# Reshaping a minibinder against an AbiEii/AbiGii family protein

An arginine stands amid the nonpolar side chains of one helix on the target, a Sphingomonadales nucleotidyl transferase of the AbiEii/AbiGii toxin family. That helix and the nearby strand and loops formed the site for a 73-residue minibinder.

Target sequence, possibly a single domain: MIAMAFLDTYRQQVALLIRVLPFVAEERVFALKGGTAINLFVRDLPRLSVDIDLTYLPVEDRAASLAAIDAAMLRIAKRIEKGIRGARVHASRSAGENIVTKLIVRADEVQIKIEV

Starting binder: QEIDIDDLKKALKAVQYMSPKGLSKEDFEKALELLEKGDKEALKKFLEEIKKRDKGKSSFSKIFYLAFIAYFQ

The two are predicted to dock like this:
């Protein structure tokens, strides 16, 4: 029973990842950083931990880069909520710069983080 | 919710655009070819070979392997 519930959660998280990636890719200003942080084993069951880590590609002054990141993250959030039934996106702002640097995408009982 | 094959295709393309230096372009294109043919057993086998070659360290091989395991459930 419990092992089957973890497998269902795992499948749902992978499905959410698959659905989210194209929306992130629409923002051509981002690339995947180093490697998306994936996986944490808990005992005998695989656990998928998904943080999509992005890097901003254009070389610009700091204010322009921060404004572009903020706008692109907000566009990604809106596209996800429109394109994925039942998905909700929480946008977290940096304390010092007050721009959106993190999205938490929740659907059903799973979530994915998108960070710049 | 079940994983749709069209969503898999879009995700593969998205990863290719966002991380061109991850796995080789040839490996991505072969995976796409097998997915387009609907050859599930060949695709699963190919992804297992990539995972083995990468020693399971590449984010791309992990994402695609996990996605196809979930898809075949």
């Amino acid at each position: 029973m419990i092992a089957m519930a973890f497998l269902d959660t795992y499948r749902q998280q992978v499905a959410l990842l698959i659905r989210v990636l194209p929306f992130v890719a629409e923002e051509r200003v981002f690339a995947l950083k180093g490697g998306t942080a994936i996986n944490l084993f808990v005992r005998d069951l695989p656990r998928l931990s998904v943080d999509i880590d992005l890097t901003y590609l254009p070389v610009e002054d700091r204010a322009a880069s921060l404004a572009a990141i903020d706008a692109a993250m907000l566009r990604i959030a809106k596209r996800i909520e429109k394109g994925i039934r039942g998905a909700r996106v929480h946008a977290s702002r940096s304390a010092g710069e007050n721009i959106v640097t993190k999205l938490i995408v929740r659907a059903d009982e799973v979530q994915i983080k998108i960070e710049v | 919710q079940e994983i749709d094959i069209d969503d898999l295709k879009k995700a593969l393309k998205a990863v290719q655009y966002m991380s061109p230096k991850g796995l080789s372009k040839e490996d991505f294109e072969k995976a796409l070819e097998l997915l387009e043919k609907g050859d599930k057993e060949a695709l699963k086998k190919f992804l297992e070979e990539i995972k083995k070659r990468d020693k399971g360290k590449s984010s791309f091989s992990k994402i695609f392997y996990l996605a196809f395991i979930a898809y075949f459930q």

All structures and outcomes here were computed, not measured. Each mutant was made from the working design, the best so far, and compared with it. Changes always refer to the binder.

## 1. A11R

With A11R, predicted affinity fell sharply. In binder helix 1, A11 had rested on target I18, and the mutant could not be placed reliably. A long, charged arginine probably fitted poorly against this nonpolar surface.

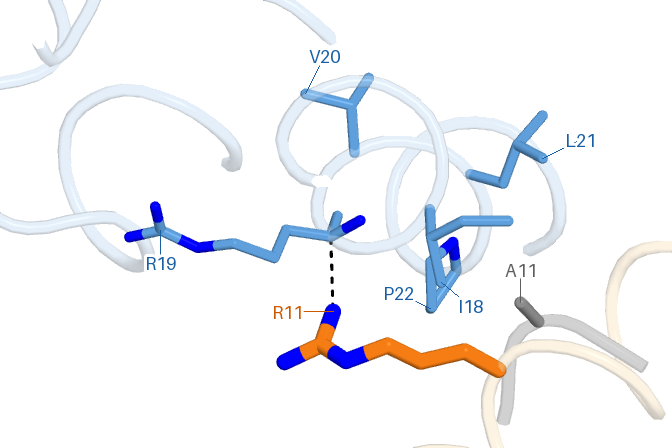
A11R near target I18 and L21, with the old side chain gray, the new one orange and target residues blue. These views use one predicted model apiece and draw its polar contacts as dashes; a bond that most other predictions lack is treated as absent in the text.

## 2. L66F

The predicted outcome of L66F was essentially no change. In binder helix 4, leucine had touched target Y10. Phenylalanine added target I38, L40 and a backbone hydrogen bond to Y10, but binder A67 lost target I18, perhaps offsetting the gain.

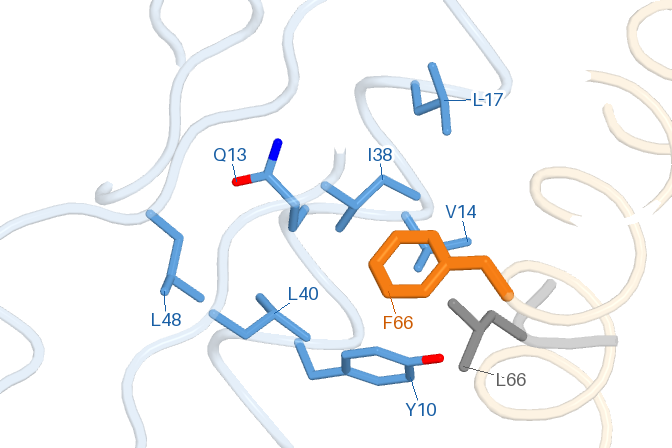
L66F beside target Y10, I38 and L40.

## 3. S59E and L66I

Together, S59E and L66I were expected to make binding neither stronger nor weaker. In binder helix 4, E59 stayed against target T36 but lost serine's hydrogen bond to its backbone. I66 kept target Y10 and added V14 and L40.

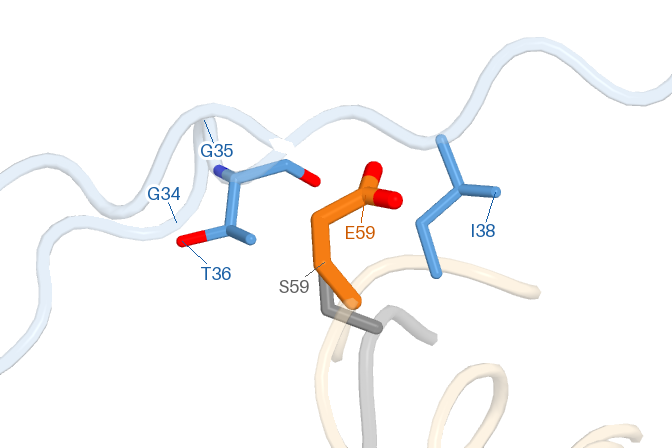
S59E beside target G35 and T36.

## 4. M18L

In the model, M18L left the binder about as sticky as before. Leucine, at the end of binder helix 1, preserved methionine's packing on target V24, A25 and L32. The backbone-to-backbone hydrogen bond with L32, which needs no particular side chain, also survived.

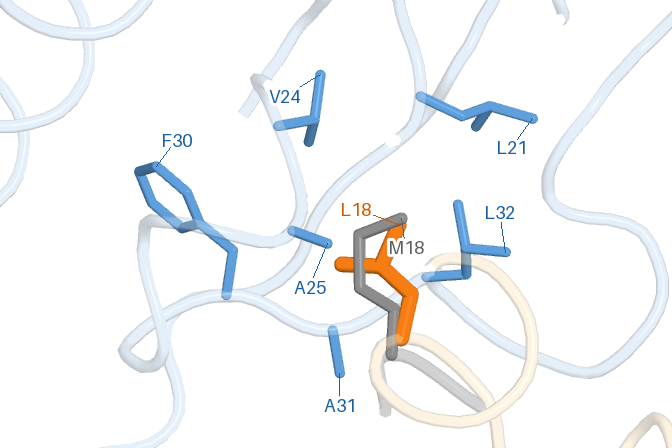
M18L among target V24, A25 and L32.

## 5. I3F and F60E

With I3F and F60E, predicted affinity stayed where it was. In the binder's opening loop, F3 added target I18 to the existing A15 contact, while E60 in helix 4 gave up phenylalanine's hold on target L32. The effects may have cancelled.

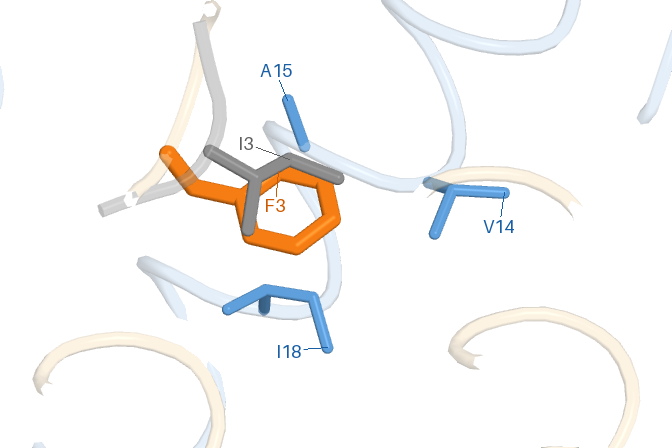
I3F near target A15 and I18.

## 6. A14V

A14V brought no real change in modelled engagement. Alanine in binder helix 1 had touched target L21, and the larger valine also reached P22 and A25. Binder M18 gained target F30 while A67 lost target I18, so packing was redistributed without evident benefit.

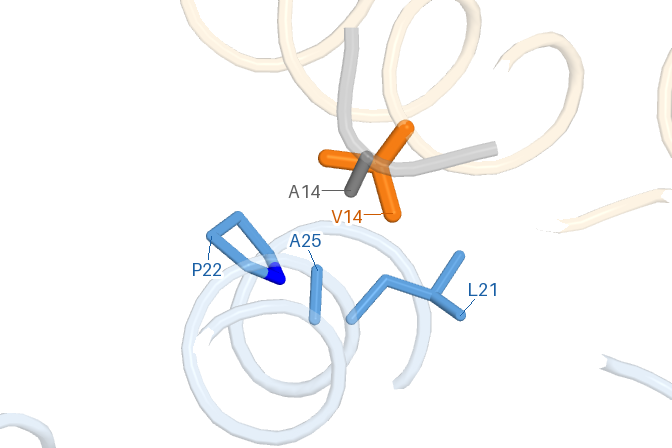
A14V facing target L21, P22 and A25.

## 7. D7E

There was reason to expect stronger binding from D7E. Both acids formed a salt bridge from binder helix 1 to target R19, but glutamate's extra methylene may have let the binder settle more favorably. Binder E2 gained a backbone hydrogen bond to R19, and binder Y17 packed against and hydrogen-bonded to target R28. Binder A67 and A70 lost target I18 and R11, respectively. This mutant became the working design.

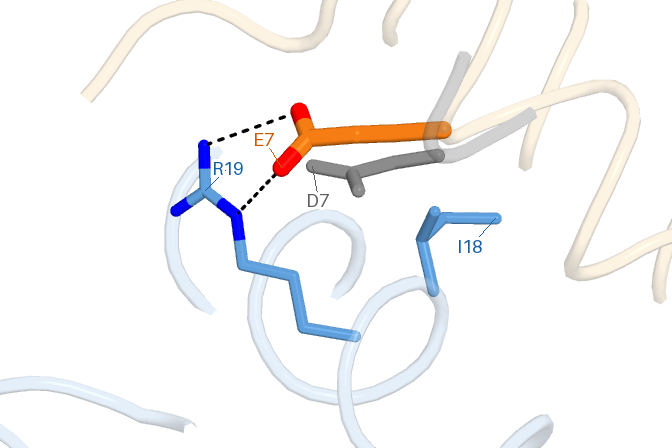
D7E beside target I18 and R19.

## 8. S59E

S59E alone made the modelled binder no more or less sticky. Serine had only grazed the target loop around G35. Glutamate lay against target T36, A37 and I38 and hydrogen-bonded to the backbone of A37 and I38. The cost of stripping water from a charged group may have offset these bonds.

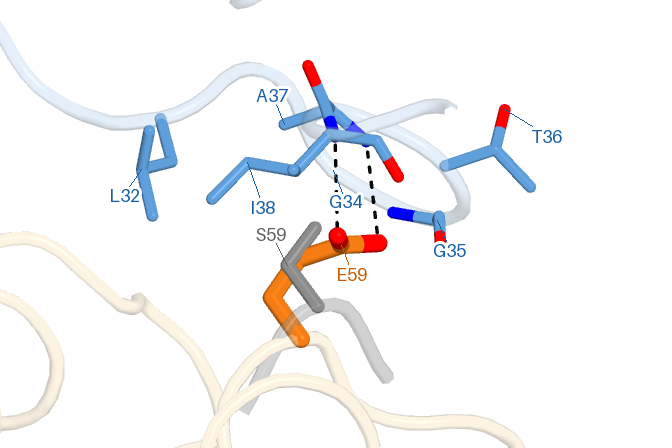
S59E along target T36, A37 and I38.

## 9. L66I

With L66I alone, computed affinity held steady. Leucine had touched target Y10 and V14, whereas isoleucine kept only V14. The position appeared tolerant of different nonpolar shapes.

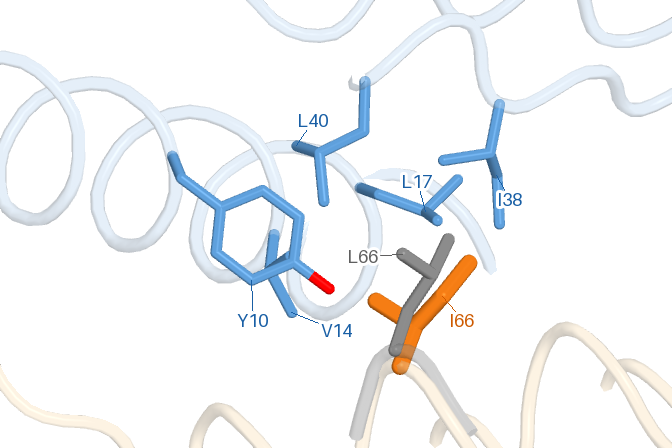
L66I near target Y10 and V14.

## 10. A14V and A70P

The predicted outcome of A14V with A70P was a large loss. The alanines had touched target L21 and V14, respectively, and no trustworthy complex emerged without them. Valine had been tolerated earlier, so suspicion fell on proline, which lacks the backbone NH needed to continue binder helix 4.

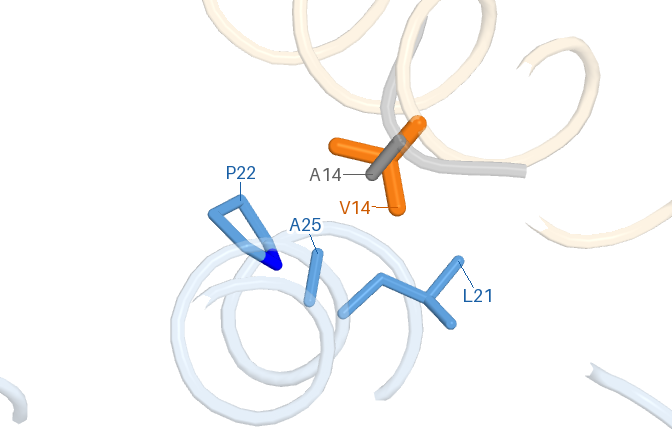
A14V near target L21, P22 and A25.

## 11. Y17L and E48D

Y17L with E48D was expected to leave binding much the same. In binder helix 1, leucine still leaned on target R28 without tyrosine's hydrogen bond, suggesting that bond was dispensable here. Neither acid at position 48, in helix 3, made lasting target contact.

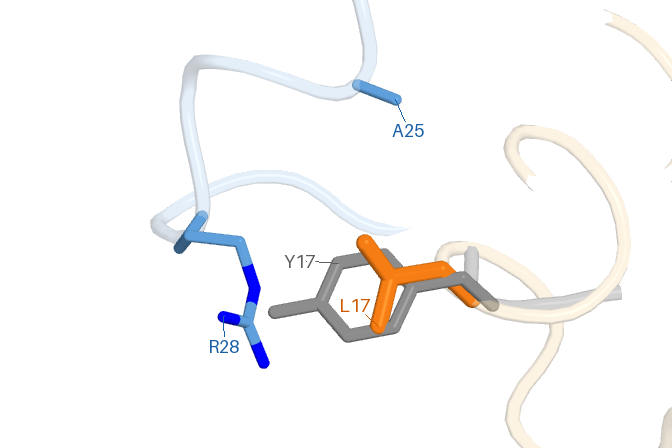
Y17L beside target A25 and R28.

## 12. P20K, S59E and K62S

P20K, S59E and K62S left modelled stickiness about level. In a binder loop, K20 touched target A31 as proline had. E59 met target G34 and hydrogen-bonded to the G35 backbone, while S62 lost lysine's bond to the target I38 backbone, possibly an even trade.

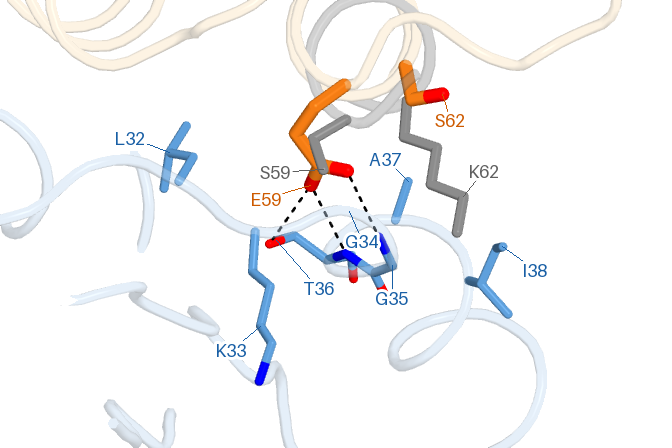
S59E and K62S near target G34, G35 and I38.

## 13. K10R, A14K and I63T

With K10R, A14K and I63T, predicted affinity dropped steeply. Binder R10 lost target P22, K14 moved from target L21 to P22 and A25, and T63 lost target L17 and I38. The binder shifted, breaking its salt bridge to target R19. Placing charged or polar groups against nonpolar patches was a plausible cause, though no change was isolated.

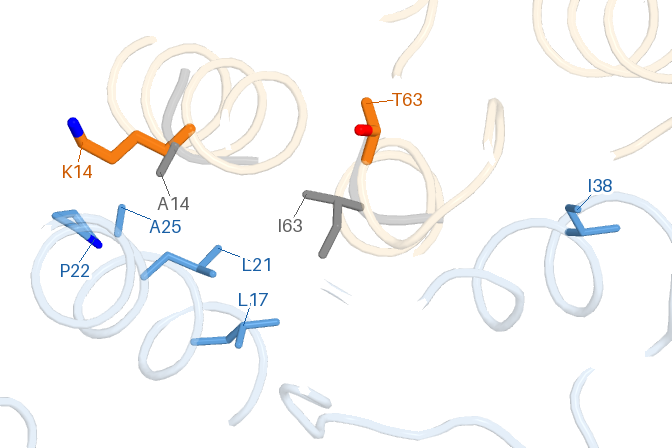
A14K and I63T near target L17, L21 and I38.

## 14. I63M

I63M made little difference to predicted engagement. Methionine in binder helix 4 kept target L17 and exchanged I38 for I18 and L21, while binder E2 lost its bond to target R19. A different nonpolar side chain seemed to serve about equally well.

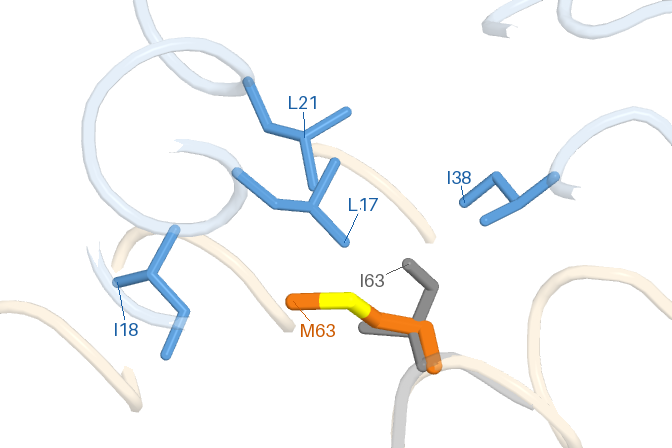
I63M among target L17, I18, L21 and I38.

## 15. L66I and A67M

L66I with A67M was expected to strengthen binding. Alanine had scarcely reached target V14 and I18, but methionine packed against both and against L17. I66 lost target V14, keeping Y10 and adding a backbone hydrogen bond to it. Since L66I alone had been neutral, methionine filling a nonpolar gap was the likely cause. Both changes entered the working design.

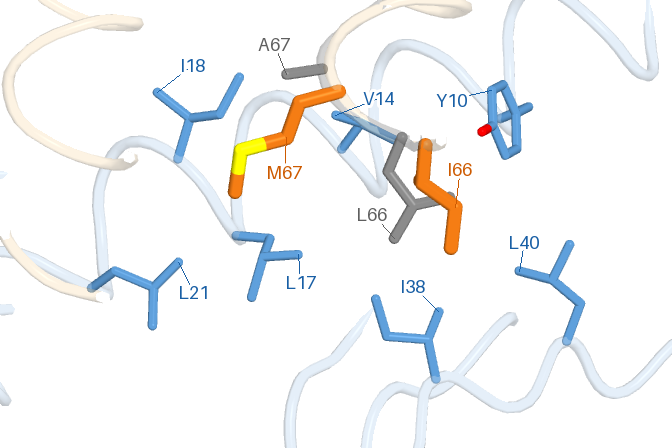
L66I and A67M facing target Y10, V14, L17 and I18.

## 16. P20K, S59E and A70V

P20K, S59E and A70V made the modelled binder stickier. V70 extended alanine's contact with target V14 to Y10 and R11, and binder V15 gained target I38. K20 only brushed target A31, and E59 lost serine's bond to the target G34 backbone. Valine's wider packing was an attractive explanation, but it was never tested alone. All three changes were carried forward.

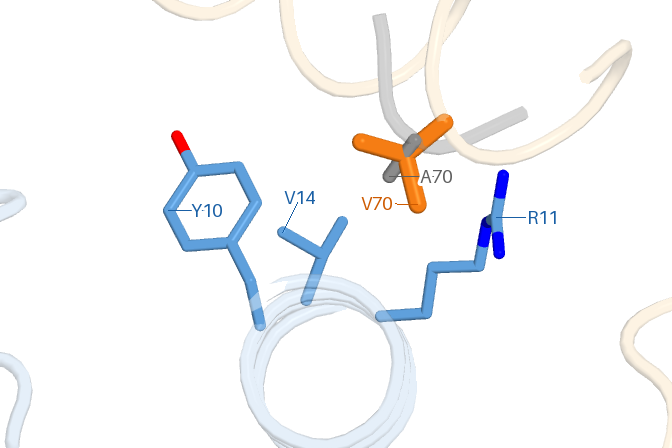
A70V against target Y10, R11 and V14.

## 17. I5V, Y17L and I63M

With I5V, Y17L and I63M, predicted affinity fell. Binder position 5 stayed clear of the target, L17 lost tyrosine's contacts with target R28, and M63 added target L17 and L21. Binder V15 lost target I38. Y17L and I63M had each been tolerated in an earlier design, and the contacts did not single out a cause.

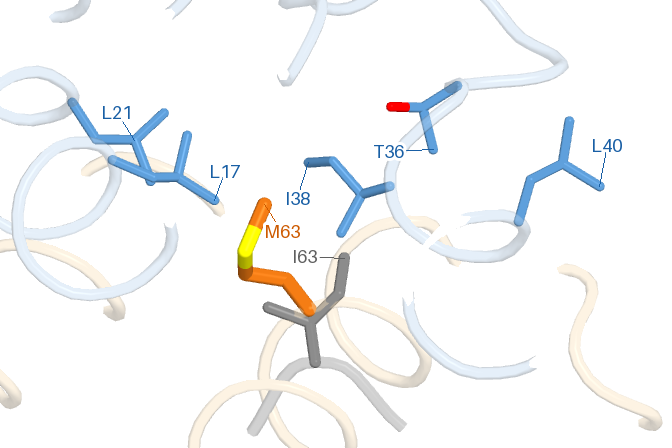
I63M near target L17, L21 and I38.

## 18. I3W, E7W and L8M

The computed outcome of I3W, E7W and L8M was a heavy loss. W3 abandoned isoleucine's packing on target A15, I18 and R19, while M8 kept leucine's contact with target I18. W7 spread over target I18, R19, P22 and F23 and hydrogen-bonded to the I18 backbone, but could not form the salt bridge. Losing both that charge pair and the loop packing probably outweighed the new contacts.

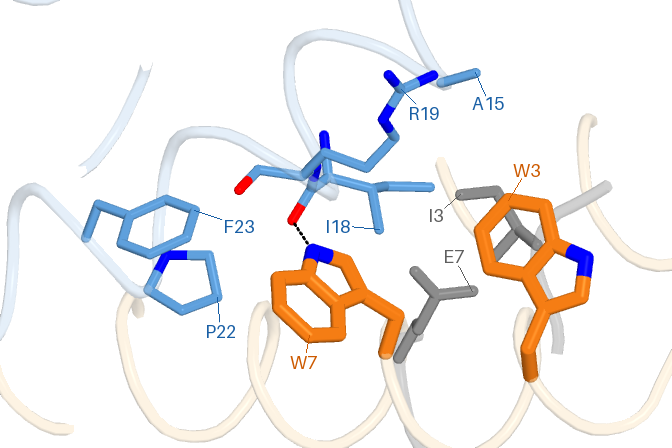
E7W and I3W near target A15, I18, R19 and P22.

## 19. I3W, A11L and S19F

I3W, A11L and S19F were expected to weaken binding greatly. Binder I3 had packed around target A15, A11 had fitted against target I18 and L21, and S19, in a loop, had hydrogen-bonded to the target G35 backbone. The mutant had no dependable placement. Crowding was plausible because every replacement was larger, but blame could not be assigned.

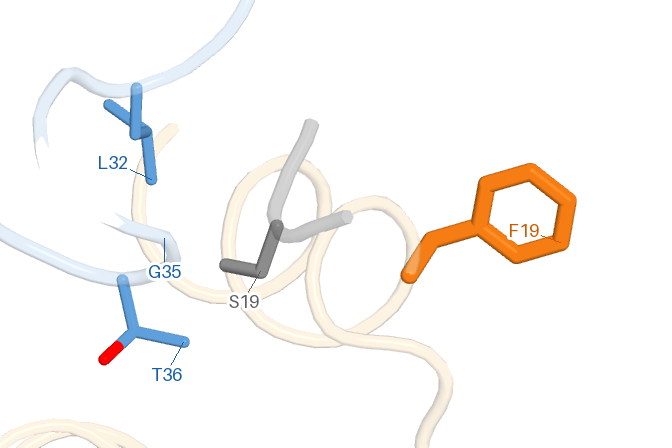
S19F near target L32, G35 and T36, with the mutant laid onto the earlier design's pose.

## What the target wants

The best design overall was mutant 16, carrying D7E, P20K, S59E, L66I, A67M and A70V. Its interface was modelled with confidence, and its predicted binding was far better than the starting binder's.

Final binder: QEIDIDELKKALKAVQYMSKKGLSKEDFEKALELLEKGDKEALKKFLEEIKKRDKGKSEFSKIFYIMFIVYFQ

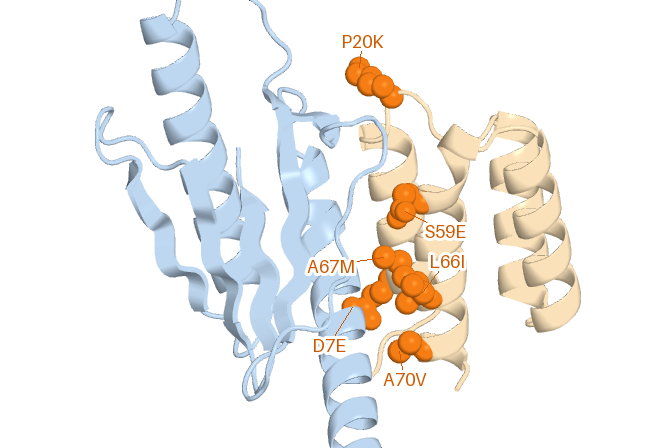
The whole final complex, with the target pale blue, the binder pale orange and side chains that differ from the start as orange spheres.

The predictions favored an acid at binder position 7, preferably glutamate, paired with target R19, alongside broad nonpolar packing. Binder I3, L8, A11, A14 and V15 covered the target helix from A15 to L21. Methionine or leucine at binder position 18 suited target V24, A25 and L32, with binder Y17 meeting target R28 nearby.

In binder helix 4, the models favored nonpolar residues at 63 and 66, near target I38 and L40, and methionine at 67 against target L17 and I18. Valine at 70, facing target Y10, R11 and V14, belonged to the best combination. Extra hydrogen bonds from binder position 59 brought no predicted gain.

The predictions argued against arginine at binder position 11, where a small residue seemed safest. With less certainty, because these changes came in groups, they also disfavored proline at 70, lysine at 14, threonine at 63, and bulky aromatics such as tryptophan at 3 or 7 and phenylalanine at 19.